Designing a nanobody against a bacterial DUF6898 protein

A glutamate stands out on one strand of this bacterial DUF6898 domain-containing protein, a charged side chain with a leucine and an isoleucine two places to either side. The structures and binding outcomes below are all computed predictions, not measurements.

Target sequence: MTDNPLKNREVIIEFQQIGTIVRVSAMDVKTLTEAIIQGPANTPKPILERNALKKLEYTLKKKGIIPA

Starting nanobody: QVQLVESGGGLVQPGGSLRLSCAASGFPPDPDFFVTMGWFRQAPGQGLEAVAAILSIGGTTYYADSVKGRFTISRDNSKNTLYLQMNSLRAEDTAVYYCAALVIDLGDLDENYMYWGQGTLVTVSS

Folding the sequences together gives this model.
């Protein structure tokens, strides 16, 4: 198992602030698989990005797109 | 049920233009559902290639390097229709183009549902 299963995949990250909440999406461009997380708007962006990427990784594994 | 119907394919000369449409219906009205839409293509004997997409929450666009500057993706939310404007077409753009929608349900089991259209053929040839 690699330490970074997403390292060779192109992923697009998108932020949307809704008052005190930020929604963050991460999309695997090859498959259009997308994960969305939410967090407080005052959360540092690198933490939000990491969480969105972790959820994307989980989703890709669940769909069999990358190895579990 | 979500349905996607592509139209606008056809035969066009190199350097020409074509506009693909994807009429979508059946999306959940619930605010906890999010939809990313995009276009894939498959040339004869090739694998499926992602061409362009509009992401679900902020409308950020993605384009494959091979089409940047020539293709424009857009969405008319009032008509639930996705478009792909293809300019400066080349022979290597010849493919079946598929509309795709990823429906994301944040309010339930956190599931993703992918839907595909039937495809529309684009042939770029003299």
């Amino acid at each position: 198992m690699t330490d970074n299963p997403l390292k060779n995949r192109e992923v697009i990250i998108e932020f949307q602030q809704i008052g005190t909440i930020v929604r963050v999406s991460a999309m695997d461009v090859k498959t259009l698989t997308e994960a969305i997380i939410q967090g407080p708007a005052n959360t540092p962006k690198p933490i939000l990005e990491r969480n969105a990427l972790k959820k994307l990784e989980y989703t890709l594994k669940k769909k069999g797109i990358i190895p579990a | 049920q979500v349905q996607l119907v592509e139209s606008g394919g056809g035969l066009v000369q190199p350097g020409g233009s074509l506009r693909l449409s994807c009429a979508a219906s059946g999306f959940p009205p619930d605010p906890d559902f999010f939809v990313t839409m995009g276009w894939f293509r498959q040339a004869p004997g090739q694998g499926l290639e992602a061409v362009a997409a509009i992401l679900s929450i902020g409308g950020t666009t993605y384009y494959a390097d091979s089409v940047k500057g020539r293709f424009t993706i857009s969405r008319d939310n009032s008509k639930n229709t996705l478009y792909l404007q293809m300019n400066s077409l080349r022979a290597e753009d010849t493919a079946v183009y598929y509309c795709a929608a990823l429906v994301i349900d944040l309010g339930d089991l956190d599931e993703n549902y992918m839907y595909w259209g039937q495809g529309t053929l684009v042939t770029v040839s003299s």

Each candidate changes the working design, meaning the best binder so far, and its changes carry forward only if it ranks higher.

Candidate 1 makes T36S in CDR1 of the starting nanobody, which has no reliable placement on the target. It ranks higher and becomes the working design. S36 hydrogen bonds to that glutamate, target E34. Losing a methyl group may help the hydroxyl fit.

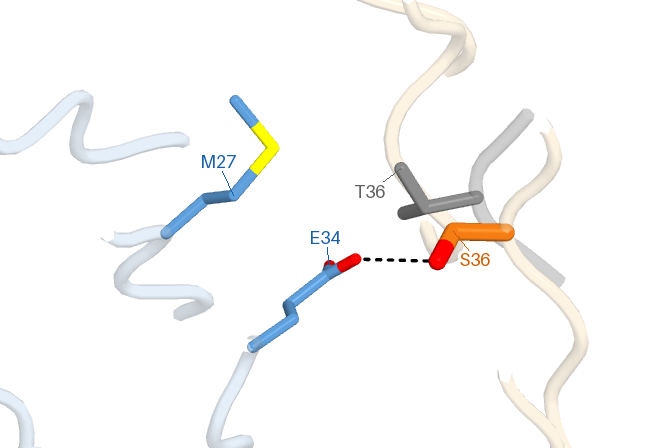
T36S beside target M27 and E34, with the old side chain gray, the new one orange and target residues blue. These views use one predicted model apiece and draw its polar contacts as dashes; a bond that most other predictions lack is treated as absent in the text.

Candidate 2 is S36T/L55S/G58R. Besides the serine, it replaces CDR2's L55, which lies against target I12, E14, M27 and E34, and G58, whose backbone bonds to target E14. It ranks lower, with no dependable binding mode. The restored threonine or the lost hydrophobic cover could be responsible.

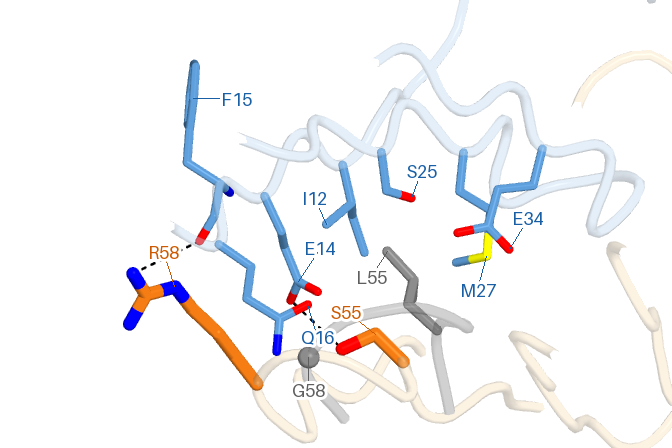
L55S and G58R near target I12, E14, Q16, M27 and E34.

Candidate 3 tries I104Y, where the CDR3 isoleucine rests on target E34 and I36. This ranks far lower, and the docking becomes uncertain. The spot probably lacks room for an aromatic ring.

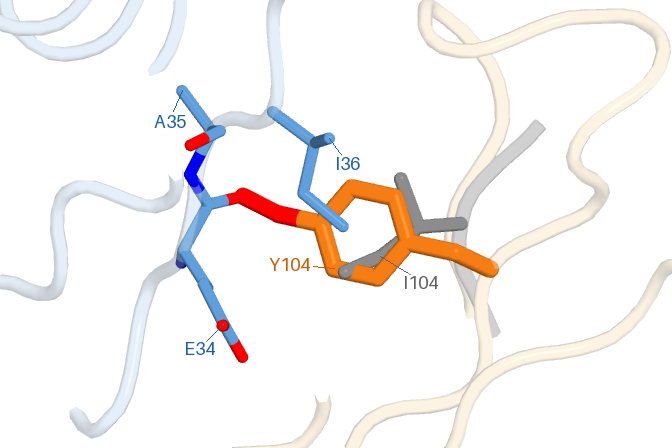
I104Y with target E34, A35 and I36.

Candidate 4 combines F34V/S56R/Y62M/N112W. F34 covers target R23 and I36, and Y62 covers target I12, M27, V29 and L32. S56 hydrogen bonds to target E34, and N112 to target E34 and K63. The combination ranks far lower and cannot be placed reliably. Shrinking two aromatics while enlarging two small polar residues plausibly spoils the fit in several places.

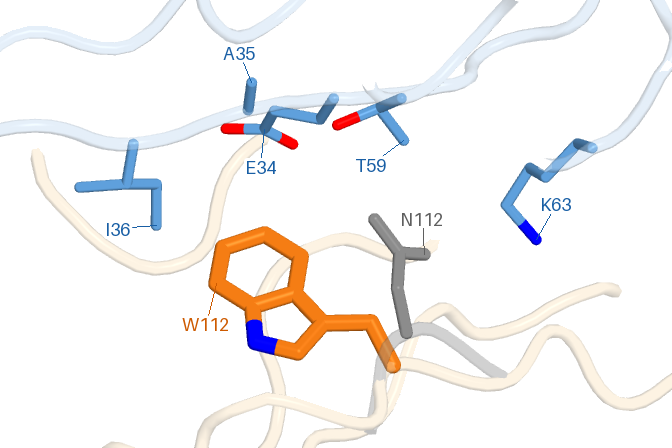
N112W laid onto the earlier pose, near target E34, I36, T59 and K63.

In candidate 5, F34D/S36M/G107V, the same phenylalanine goes, along with the serine bonded to target E34 and a glycine with no lasting contact. It ranks far lower, without a settled pose. Lost aromatic packing and a missing hydroxyl are both reasonable suspects.

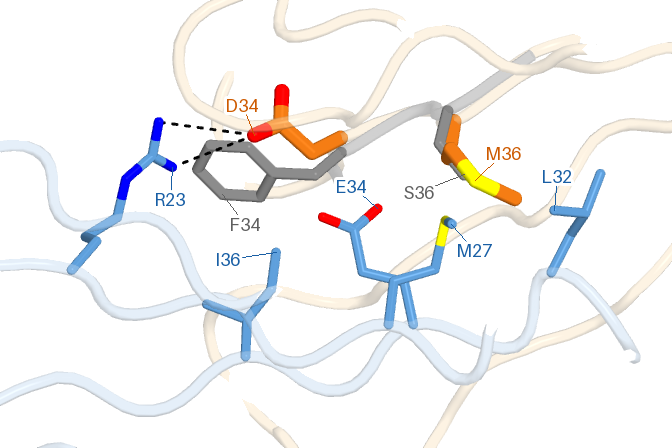
S36M and F34D with target R23, M27, L32, E34 and I36.

Candidate 6 is I57L/G58R/N112T. I57 spans target E14, Q16, R23, V24, S25 and I36, while G58 bonds to target E14 and N112 to target E34 and K63. The result ranks higher, so all three changes stay. L57 adds a backbone hydrogen bond to target E14, R58 lies along target E14 and Q16, and T112 trades the bond to target E34 for another to target K63. CDR2 may now pair better with the target strand, helped by a positive charge near the glutamate, though no change is isolated.

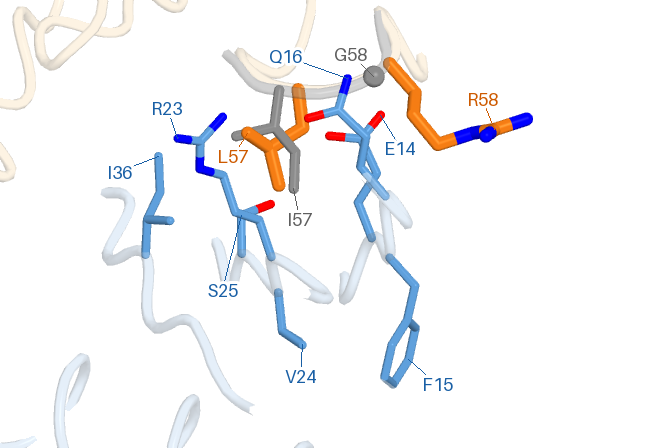
I57L and G58R against target E14, F15, Q16, R23 and S25.

Candidate 7 brings F34M/R58L/L106T/D110K. F34 and L106 share target I36, R58 contacts target E14 and Q16, and D110 forms a salt bridge with target K55. It ranks lower. M34 keeps the old contacts, but T106 only grazes target R23, the salt bridge disappears, and binder positions 57 and 58 lose their backbone bonds. Looser strand pairing and lysine facing lysine probably both hurt.

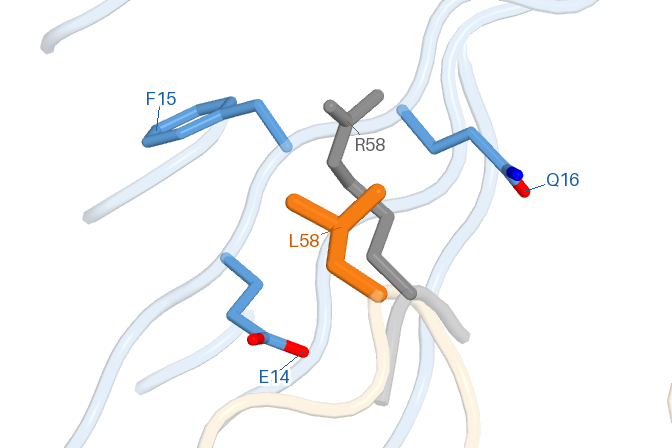
R58L beside target E14, F15 and Q16.

Candidate 8, V35T/S36T/L57I, alters a valine with no stable contact, the serine at target E34 and the leucine bonded to target E14 and Q16. It ranks lower than the working design. T36 still bonds to target E34, so threonine can make that interaction. However, I57 and G59 lose backbone bonds to target E14, suggesting that branching near the backbone disturbs the pairing.

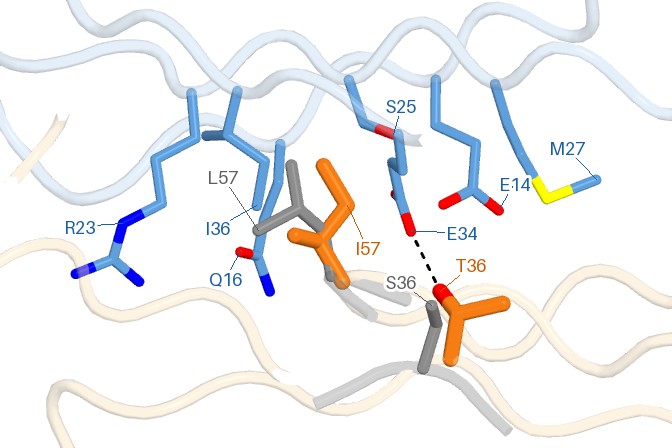
L57I and S36T with target E14, Q16, R23, M27 and E34.

Candidate 9 is L55Y/R58K/L106G. L55 sits over target I12, E14, M27 and E34, R58 along target E14 and Q16, and L106 on target I36. This set ranks lower. Y55 now meets target M27 and L32, K58 bonds to target E14 and the backbone of target F15, and G106 loses touch. Contacts shift elsewhere too, perhaps because the tyrosine is too bulky for the leucine's place.

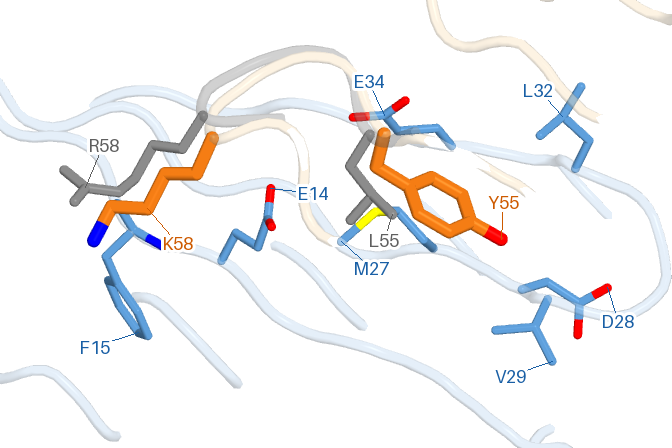
L55Y and R58K near target E14, F15, M27 and L32.

Candidate 10 makes L57Y/R58K/D110G/Y113F, replacing two residues paired with target E14, the partner of target K55 and a tyrosine without a regular partner. It ranks far lower, and no convincing complex emerges. Crowding at binder position 57 and loss of the salt bridge are possible causes.

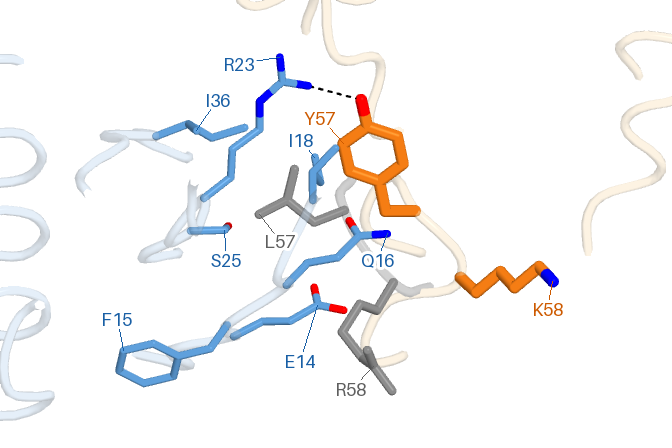
L57Y and R58K with target E14, Q16, R23 and I36.

Candidate 11 is D30S/L55P/L102Y. D30 has no persistent contact, L55 covers the patch around target I12 and M27, and L102 touches target T33 and E34. It ranks higher and is carried forward. P55 keeps target I12, E14 and M27, while Y102 extends to target L32 and K63. Binder S36 switches its hydrogen bond to the backbone of target L32. Proline may steady the loop, or the tyrosine's wider reach may supply the gain.

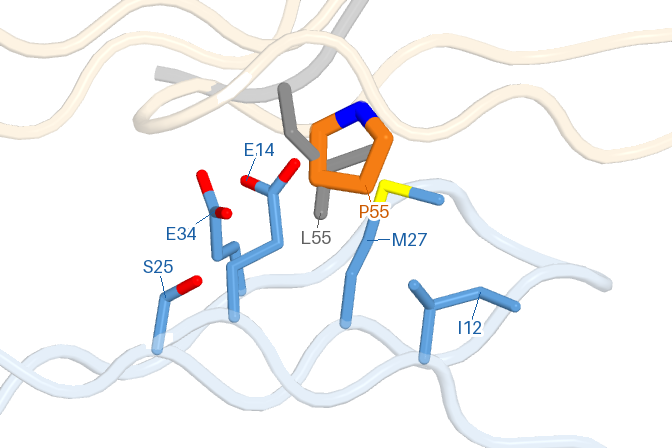
L55P over target I12, E14, S25, M27 and E34.

Candidate 12, P28T/V35S/D108L/Y113E, changes residues that make no consistent contact with the target. It ranks higher, and all four join the working design. S35 just brushes target E34 and binder S36 gains contact with target M27, but the contacts do not really explain the improvement.

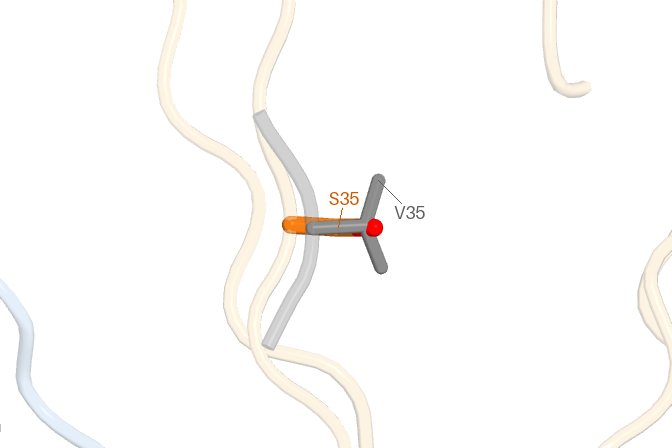
V35S, with no target residue close enough to draw.

Candidate 13 is S56D/L57Y/R58D/Y102R. S56 bonds to target E34, L57 and R58 pair with target E14, and Y102 covers target L32, T33, E34 and K63. It ranks far lower, leaving the placement unresolved. The aspartates would face target glutamates, so repulsion is a likely contributor.

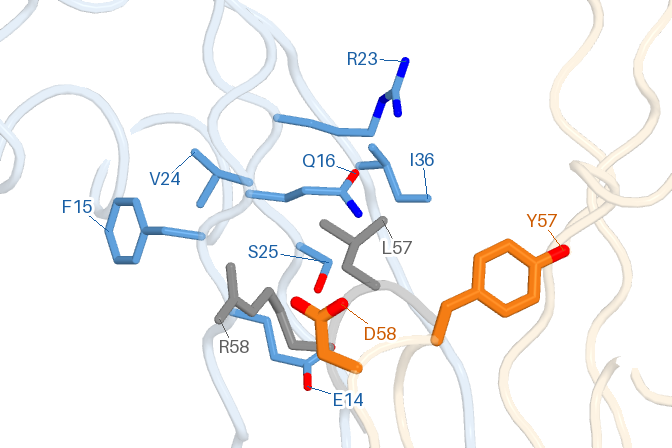
L57Y and R58D laid onto the earlier pose, near target E14, F15, Q16 and R23.

Candidate 14 makes R58D alone, removing the arginine that runs along target E14, F15 and Q16. This one change ranks far lower. D58 holds no steady contact, and binder L57 and G59 lose their backbone bonds as well. A negative charge near target E14 seems to push the whole segment away.

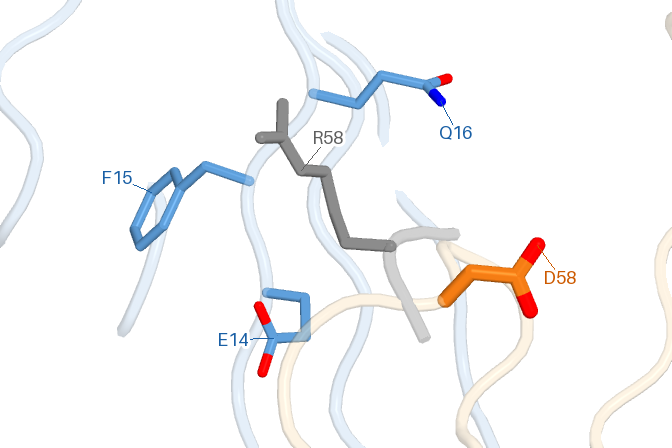
R58D beside target E14, F15 and Q16.

Candidate 15 combines R58Q/Y62L/Y102M/M114R. Along with that arginine, it replaces Y62 on target E10, I12 and V29, and Y102 and M114, which share target L32. It ranks far lower. Q58 scarcely reaches target E14, L62 shifts to target I12 and M27, and M102 lets go of target L32. R114 bonds to the backbone of target T31 and L32, apparently too little to offset the lost packing.

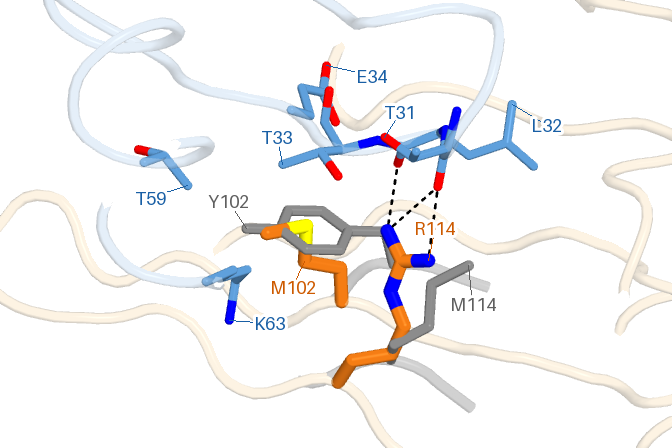
Y102M and M114R with target T31, L32, T33, E34 and K63.

Candidate 16 is L57H/G59I/I104H. L57 and G59 make backbone bonds to target E14, and I104 rests on target E34 and I36. The variant ranks far lower. H57 gains a hydrogen bond to target R23, H104 gains one to target E34, and I59 leans on target E14, but binder R58 loses target E14 and F15. The new polar bonds seem a poor trade for aliphatic packing and the arginine's hold.

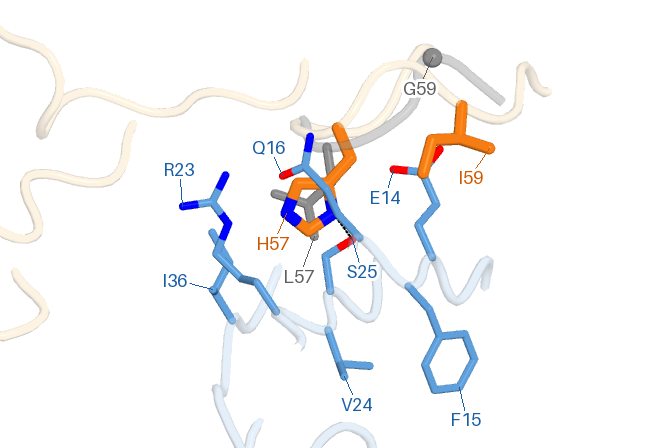
L57H and G59I near target E14, Q16, R23 and V24.

Candidate 17 tries S36G/P55I/L108G. S36 touches target M27, L32 and E34, P55 covers target I12, E14 and M27, and L108 has no regular partner. It ranks far lower, with no trustworthy pose. The glycines may loosen the loops, and isoleucine may fit poorly in the proline's place.

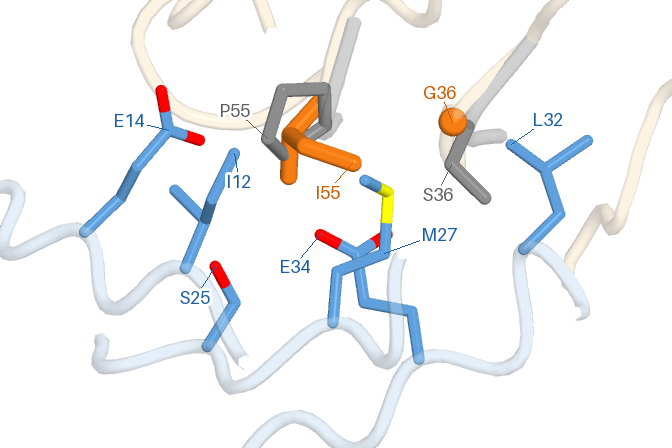
P55I and S36G laid onto the earlier pose, near target I12, E14, M27, L32 and E34.

The best design overall is candidate 12, carrying P28T/D30S/V35S/T36S/L55P/I57L/G58R/L102Y/D108L/N112T/Y113E. It ranks far higher than the start, and its interface is predicted with confidence.

Final sequence: QVQLVESGGGLVQPGGSLRLSCAASGFTPSPDFFSSMGWFRQAPGQGLEAVAAIPSLRGTTYYADSVKGRFTISRDNSKNTLYLQMNSLRAEDTAVYYCAAYVIDLGLLDETEMYWGQGTLVTVSS

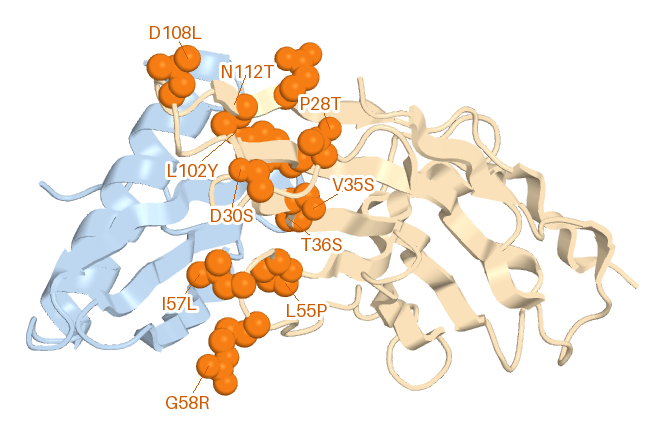
The final complex, with the target pale blue, the binder pale orange and side chains that differ from the start as orange spheres.

The predictions favor a binder whose residues 57 to 60 make backbone hydrogen bonds along the strand bearing target E14 and Q16, with leucine at 57 and arginine at 58. They favor small serines at binder 36 and 56 beside target E34, and a compact nonpolar residue at binder 55 over target I12 and M27. Around that core, binder F34, I104 and L106 cover target I36, binder Y62 covers target I12 and V29, and binder F40, Y102 and M114 surround target L32. Binder D110 and T112 give target K55 and K63 an acidic and a hydroxyl partner.

The clearest things to avoid in the binder, each seen as a single change, are aspartate at 58, tyrosine at 104 and threonine at 36. Combined changes also argue, less directly, against aromatic rings at 55 or 57, shrinking the interface aromatics and giving up the salt bridge to target K55.